# Designing a minibinder for a LysR family transcriptional regulator

The target, a LysR family transcriptional regulator from the Terrabacteria group, or possibly one domain of it: MAPDLRAIPRRELVTLLAYAEAGSHKAAAHRLGISESACRQRISQLMRRVGSRNAAQAVWRLRQHLEAEPQLV

The starting minibinder, 93 residues long: MSSRERARRAFRALRRLVENNPGDFREIRLYLLLFMIALADLNDDSDDDDDDGYRRLYRAGQRITRAFDRYLRGASPDARREIRRAMRAFERV

A model of the two together, with the target as the first chain:
């Protein structure tokens, strides 16, 4: 099933990008001002929404949304 | 596929882009993000096992990320040379 990617919460996209940039869930959480468990939960929810097994696959499936958020790159 | 394998796959894509399409910043940003995610996964996995090989690969990858960040802000011959140096170092790890 191809999920509706237009419904992806911005906070989940931002969290994924912070994880990539920071290099760990702990560091990303610190940058975002949330708990490490909240950071992991947002990324897990995003992976579930797009049906991916890992964060890299999620990025690939979300490429259109990530291109629409230029300040995150 | 392991995080190490994903990082090396994204690396090879970035190498091809720099060689063949260095002005295609859209594709470079995409594969750089895939590379950065794979590095983050690699780093997260290594915290559990504490392996010097993973740490060296992660550090070499961070050099690549910084070199591409510089390049995307202002593509210059110097920036491209640093990308190639960082890539060569990554290959040796």

The site is mostly helical. Target residues L16, L17, Y19, A20, A55, A56, V59 and W60 form a largely nonpolar surface, with the charged E21, R40, R63 and E67 nearby. The binder lays its second helix across this surface.

All structures and outcomes here are computed predictions rather than measurements, and real binding may differ. Each variant makes one binder substitution in the current lead, the best design so far.

## Y to E at position 31

Binder Y31 rests against target W60. Can glutamate take its place?

The variant is a far poorer predicted binder, and the starting design stays. No reliable pose emerges, but trading an aromatic ring for a negative charge plausibly suits this spot badly.

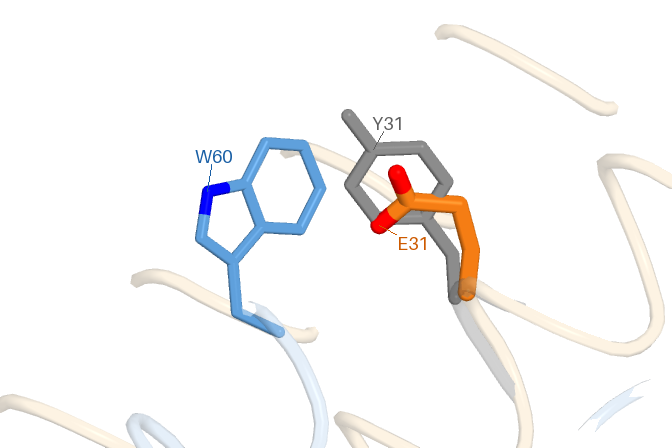
Y to E at binder position 31, with the old side chain in gray, the new one in orange and target W60 in blue. These views use one predicted model apiece and draw its polar contacts as dashes; some don't hold up in repeat predictions, and the text doesn't count them.

## L to Q at position 33

What happens when glutamine replaces binder L33, which touches target L17 and V59?

It comes out far behind in the prediction and is dropped. The binding arrangement becomes uncertain, perhaps because a polar amide finds no hydrogen-bond partners between these nonpolar side chains.

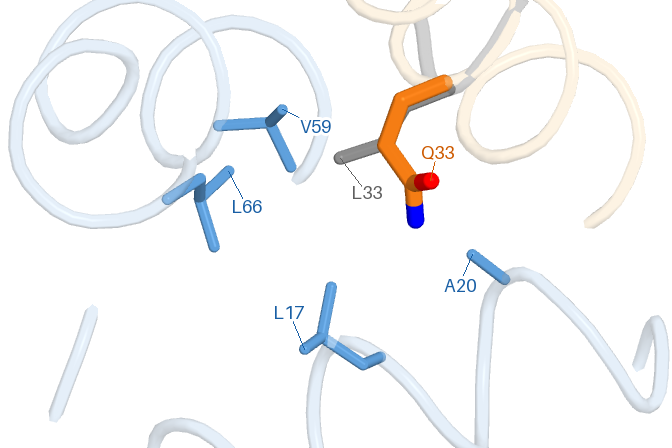
L to Q at binder position 33, with target L17, A20, V59 and L66.

## R to S at position 26

Binder R26 lies against target E67. How does the much shorter serine fare?

The prediction is about level, and the current lead keeps arginine. Serine has no consistent target contact, and binder L34 loses touch with target W60, so neither contact appears essential here.

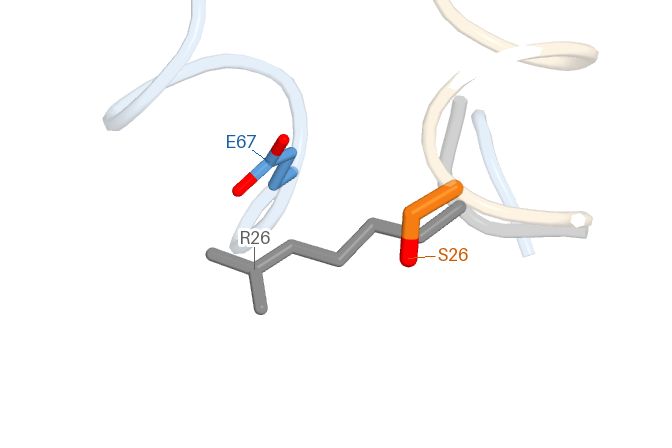
R to S at binder position 26, with target E67.

## D to F at position 44

Binder D44 forms a salt bridge with target R40. What does phenylalanine do here?

This variant is far inferior by the score, so aspartate stays. The binder cannot be placed with confidence. Phenylalanine cannot form the salt bridge, and its bulk may add to the cost.

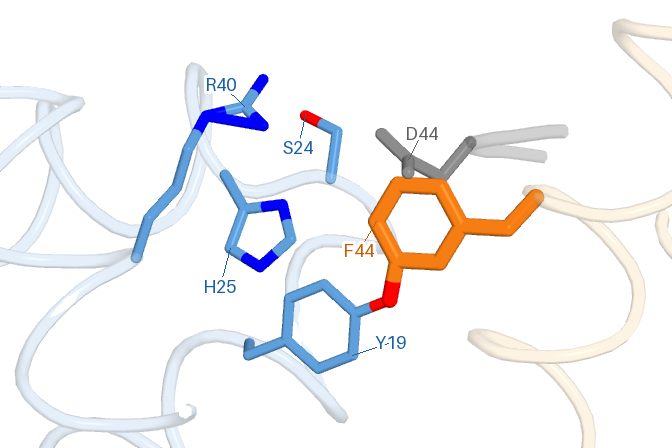
D to F at binder position 44, with target Y19, S24, H25 and R40.

## I to M at position 37

Binder I37 sits among target L16, Y19, A20, A55, A56 and V59. Does methionine suit this pocket?

Methionine makes a much poorer predicted binder and is set aside. No dependable pose is found. Both residues are nonpolar, which suggests a problem of shape, since methionine is longer, unbranched and more flexible.

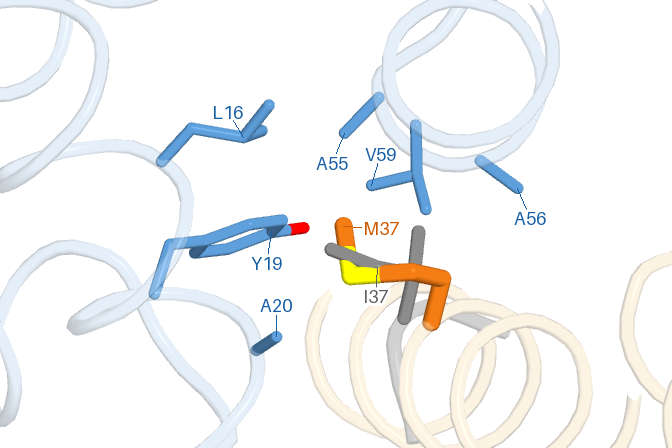
I to M at binder position 37, with target L16, Y19, A20, A55, A56 and V59.

## I to V at position 37

What if valine replaces binder I37 in the same nonpolar pocket?

The variant comes out ahead in the prediction and becomes the current lead. V37 touches target L16, A20, A55, A56 and V59, though not Y19 in this structure. Valine keeps isoleucine's branch near the backbone but is one carbon smaller, so it may fit a tight space more easily.

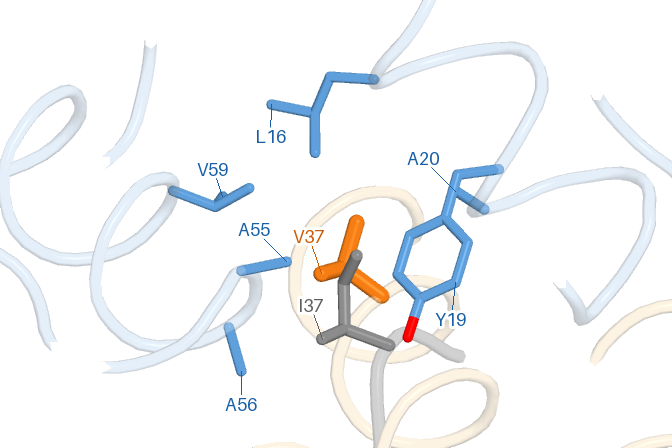
I to V at binder position 37, with target L16, Y19, A20, A55, A56 and V59.

## M to E at position 36

Binder M36 contacts target A20 and E21. How does glutamate compare?

By the score it is far inferior, and methionine stays. E36 retains only the contact with target A20. Repulsion from target E21 and the loss of nonpolar surface are both plausible causes.

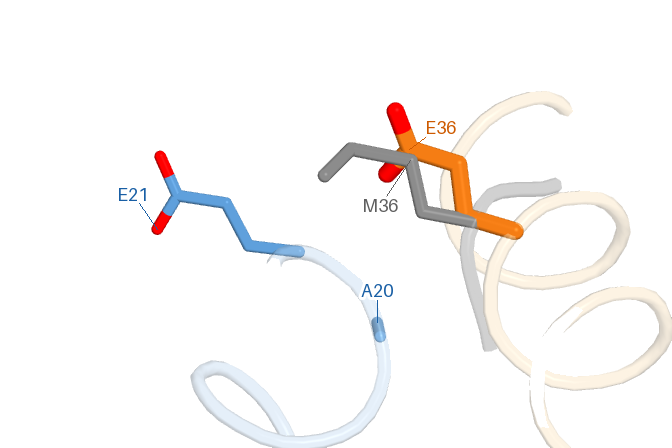
M to E at binder position 36, with target A20 and E21.

## L to A at position 33

In the current lead, binder L33 leans on target L17. Does alanine serve here?

The variant falls far behind in the prediction and is discarded. It has no trustworthy pose. Alanine is nonpolar but small, so together with the glutamine result, this suggests that the position needs both bulk and nonpolar character.

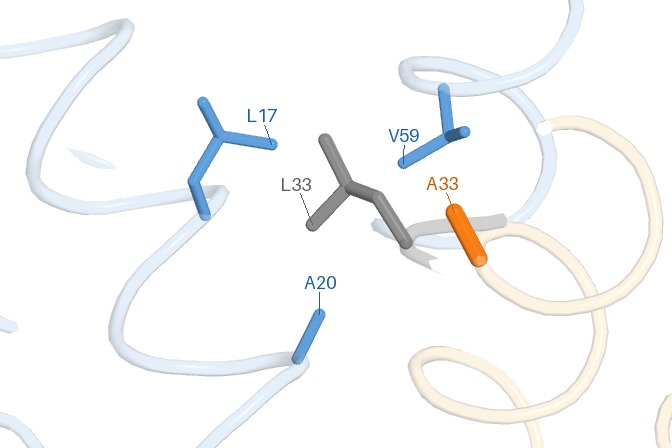
L to A at binder position 33, with target L17, A20 and V59.

## Y to D at position 31

Binder Y31 now lies against target R63 and hydrogen-bonds to it. What does aspartate offer beside this arginine?

The result is a far poorer predicted binder, and tyrosine stays. D31 only grazes target R63, although binder L30, L34 and V37 gain contacts with target E67, A56 and Y19, respectively. As with glutamate, an acid seems unable to stand in for the ring.

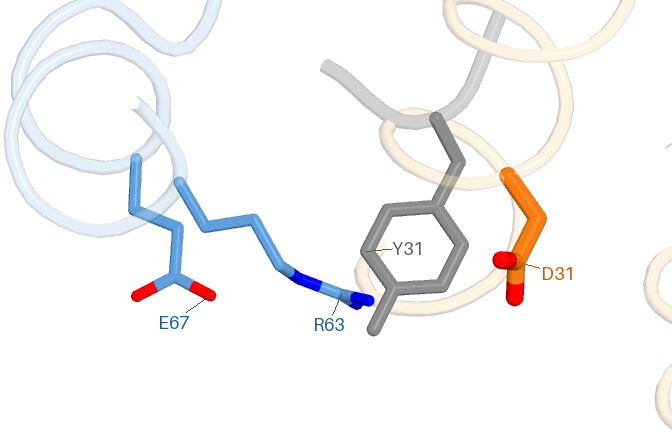
Y to D at binder position 31, with target R63 and E67.

## L to E at position 30

Binder L30 also touches target R63. How does glutamate do from this position?

It comes out far behind in the prediction and is not kept. Binder L34 and V37 pick up target A56 and Y19. E30 still touches target R63 but sits close to target E67, and repulsion between the two acids probably outweighs the gains.

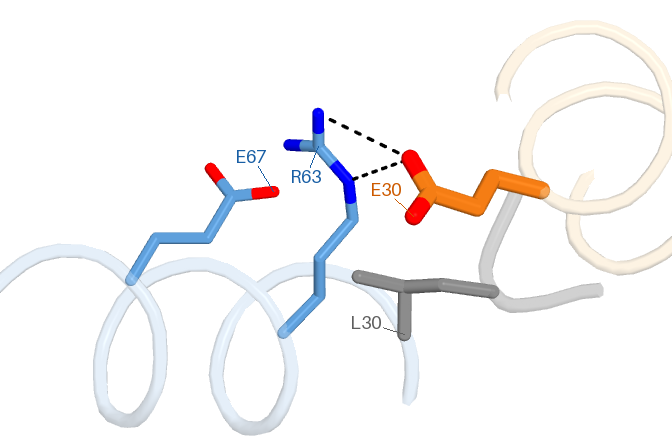
L to E at binder position 30, with target R63 and E67.

## D to K at position 41

Binder D41 hydrogen-bonds to target Y19 through both backbone and side chain, and also to the backbone of target A56. What follows when lysine reverses the charge?

The variant is far inferior by the score and is dropped. K41 scarcely reaches target Y19. Binder Y31 and D44 gain contacts, but binder R6, V37 and A40 lose links to target N54, V59 and Y19, respectively. Lysine's long side chain cannot accept hydrogen bonds, which likely unsettles the network.

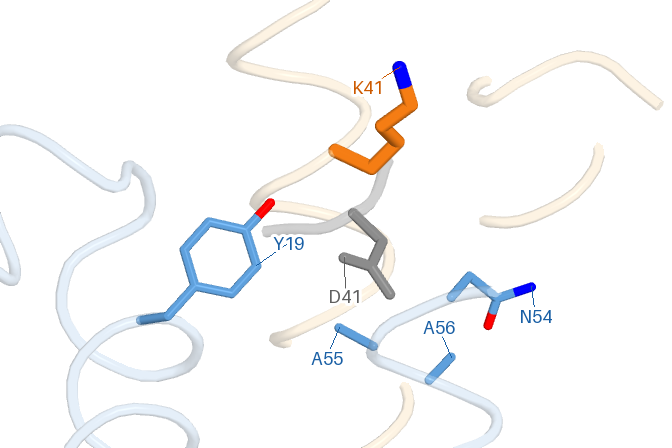
D to K at binder position 41, with target Y19, N54, A55 and A56.

## R to M at position 9

Binder R9, in the first helix, has no persistent target contact. Does methionine change anything?

The two designs are roughly tied in the prediction, and arginine stays. M9 finds no lasting partner either. Binder Y31, D41 and D44 add contacts with target W60, Y19 and H25, without evident benefit.

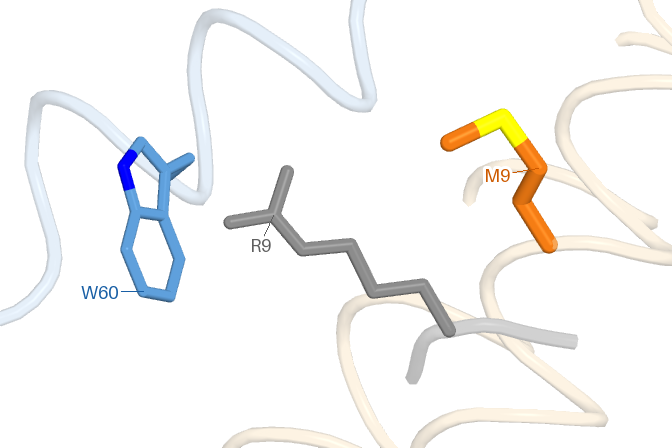
R to M at binder position 9, with target W60.

## Y to F at position 31

Binder Y31 touches target R63 and hydrogen-bonds to it. What happens with phenylalanine, which lacks the hydroxyl?

The variant is a comparable predicted binder, and the current lead is unchanged. F31 holds no regular target contact, so the hydrogen bond looks dispensable. The ring may instead support the binder's own structure, though the contacts do not settle this.

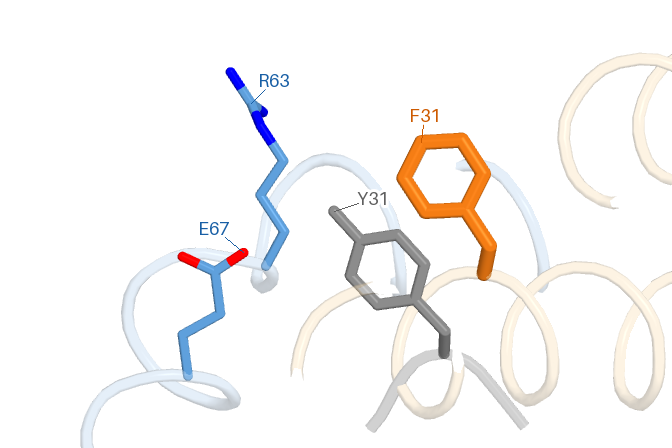
Y to F at binder position 31, with target R63 and E67.

## R to Y at position 6

Binder R6, in the first helix, touches target N54 and hydrogen-bonds to it. How does tyrosine fare?

This variant is superior by the score and becomes the current lead, carrying V37 with it. Y6 lies against target A56, Q57 and W60. The backbone of binder M1 now bonds to target N54, while binder R26 bonds to the backbone of target E67 and touches P70. The ring probably helps by covering more of the target's nonpolar surface.

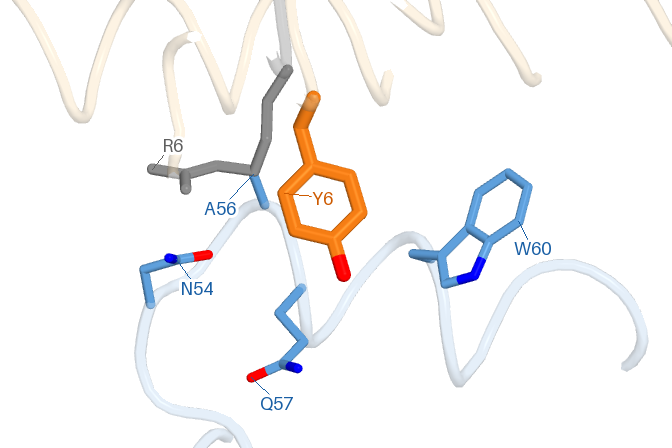
R to Y at binder position 6, with target N54, A56, Q57 and W60.

## D to Q at position 41

Binder D41 now touches target Y19 and hydrogen-bonds to it and to the backbone of target A55 and A56. Can neutral glutamine do this job?

It gives a much poorer predicted binder, so aspartate remains. Q41 touches target N54, A55 and A56 and keeps the bonds to the latter two, but loses Y19. Binder D44 gains a bond to target Y19, while binder M1, V37 and D44 lose links to target N54, Y19 and S24. Aspartate's short reach, its charge or both seem to matter.

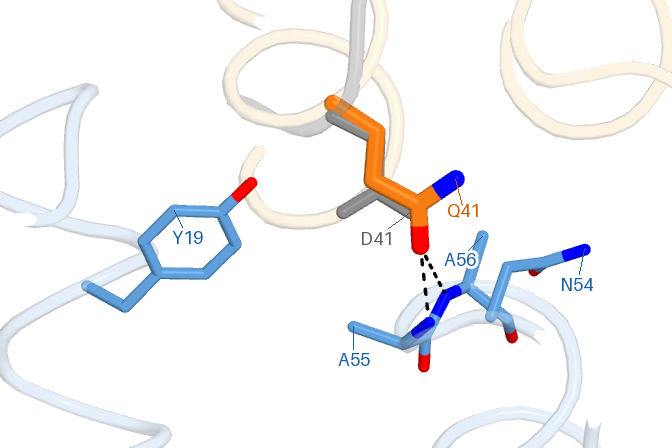
D to Q at binder position 41, with target Y19, N54, A55 and A56.

## R to M at position 9, alongside Y6

In the current lead, binder R9 reaches target W60. What does methionine do in this setting?

The prediction hardly moves, and R9 is retained. M9 also touches target W60. Binder Y31 and D41 gain contacts with target W60 and A55, and binder R26 loses target P70. Either long side chain can apparently lie against the tryptophan.

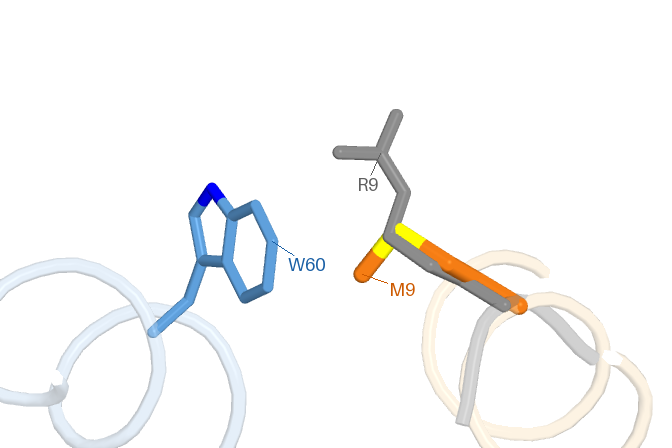
R to M at binder position 9, with target W60.

## L to F at position 30

Binder L30 now contacts target R63, L66 and E67. How does the larger phenylalanine compare?

It makes a better predicted binder and joins Y6 and V37 in the current lead. F30 settles against target V59, W60 and R63, where the nonpolar and aromatic neighbors may suit a ring.

Changes elsewhere may contribute. Binder E27 forms a salt bridge with target R63, binder Y31 touches target W60, and binder Y58 bonds to the backbone of target A20. Meanwhile, binder R26 and M36 lose target P70 and E21, and binder A40 loses its backbone bond to target Y19.

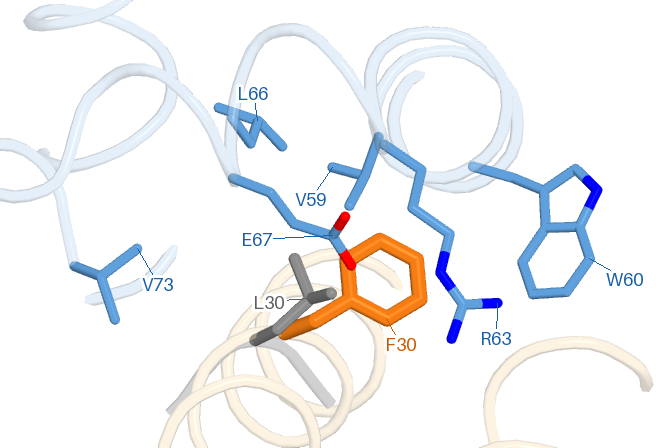
L to F at binder position 30, with target V59, W60, R63, L66, E67 and V73.

## A to G at position 40

Binder A40 nestles against target Y19 and G23. What happens when glycine removes its methyl group?

The variant comes out far behind in the prediction, and alanine stays. G40 makes a backbone hydrogen bond to target Y19 but loses alanine's packing. Binder D41 and D44 also stop packing against target Y19 and H25. Glycine probably leaves a gap and may loosen the helix.

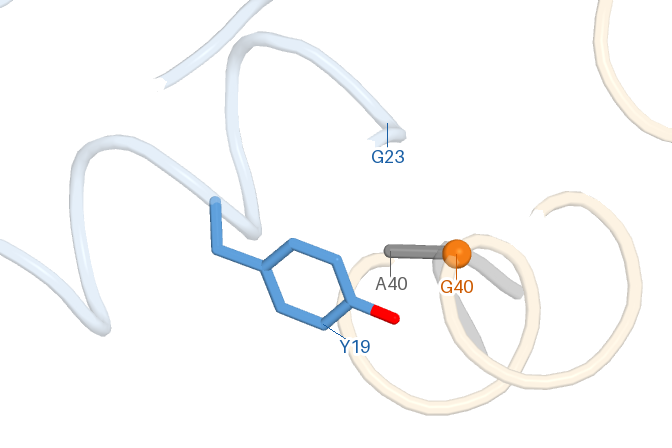
A to G at binder position 40, with target Y19 and G23.

## The final design

The best design overall: MSSREYARRAFRALRRLVENNPGDFREIRFYLLLFMVALADLNDDSDDDDDDGYRRLYRAGQRITRAFDRYLRGASPDARREIRRAMRAFERV

It combines R to Y at position 6, L to F at position 30 and I to V at position 37. It is a far better predicted binder than the starting design, and its interface is modelled with confidence.

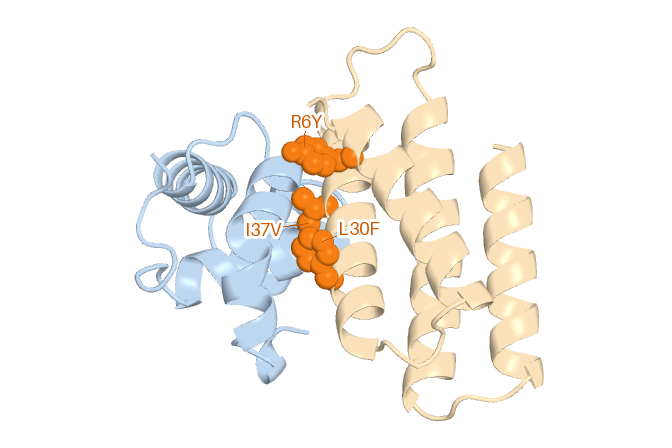
The whole final complex, with the target in pale blue, the binder in pale orange and the side chains that differ from the start as orange spheres.

## What this target wants from a binder

The predictions favor a helix with a closely fitted nonpolar face. On the binder, this means a small, branched valine at 37, leucine at 33, methionine at 36 and alanine at 40. They also favor aromatic rings at binder positions 6 and 30, both against target W60. Tyrosine and phenylalanine do about equally well at 31.

At the polar end, the predictions favor keeping binder D41 for target Y19 and the backbone of A55 and A56, and binder D44 for target R40. Binder positions 9 and 26 look more forgiving, on the limited evidence of methionine and serine, respectively.

The computed results argue against acids at binder positions 30, 31 and 36, even with target R63 near the first two. They also disfavor glutamine or alanine at 33, methionine at 37, glycine at 40, lysine or glutamine at 41, and phenylalanine at 44.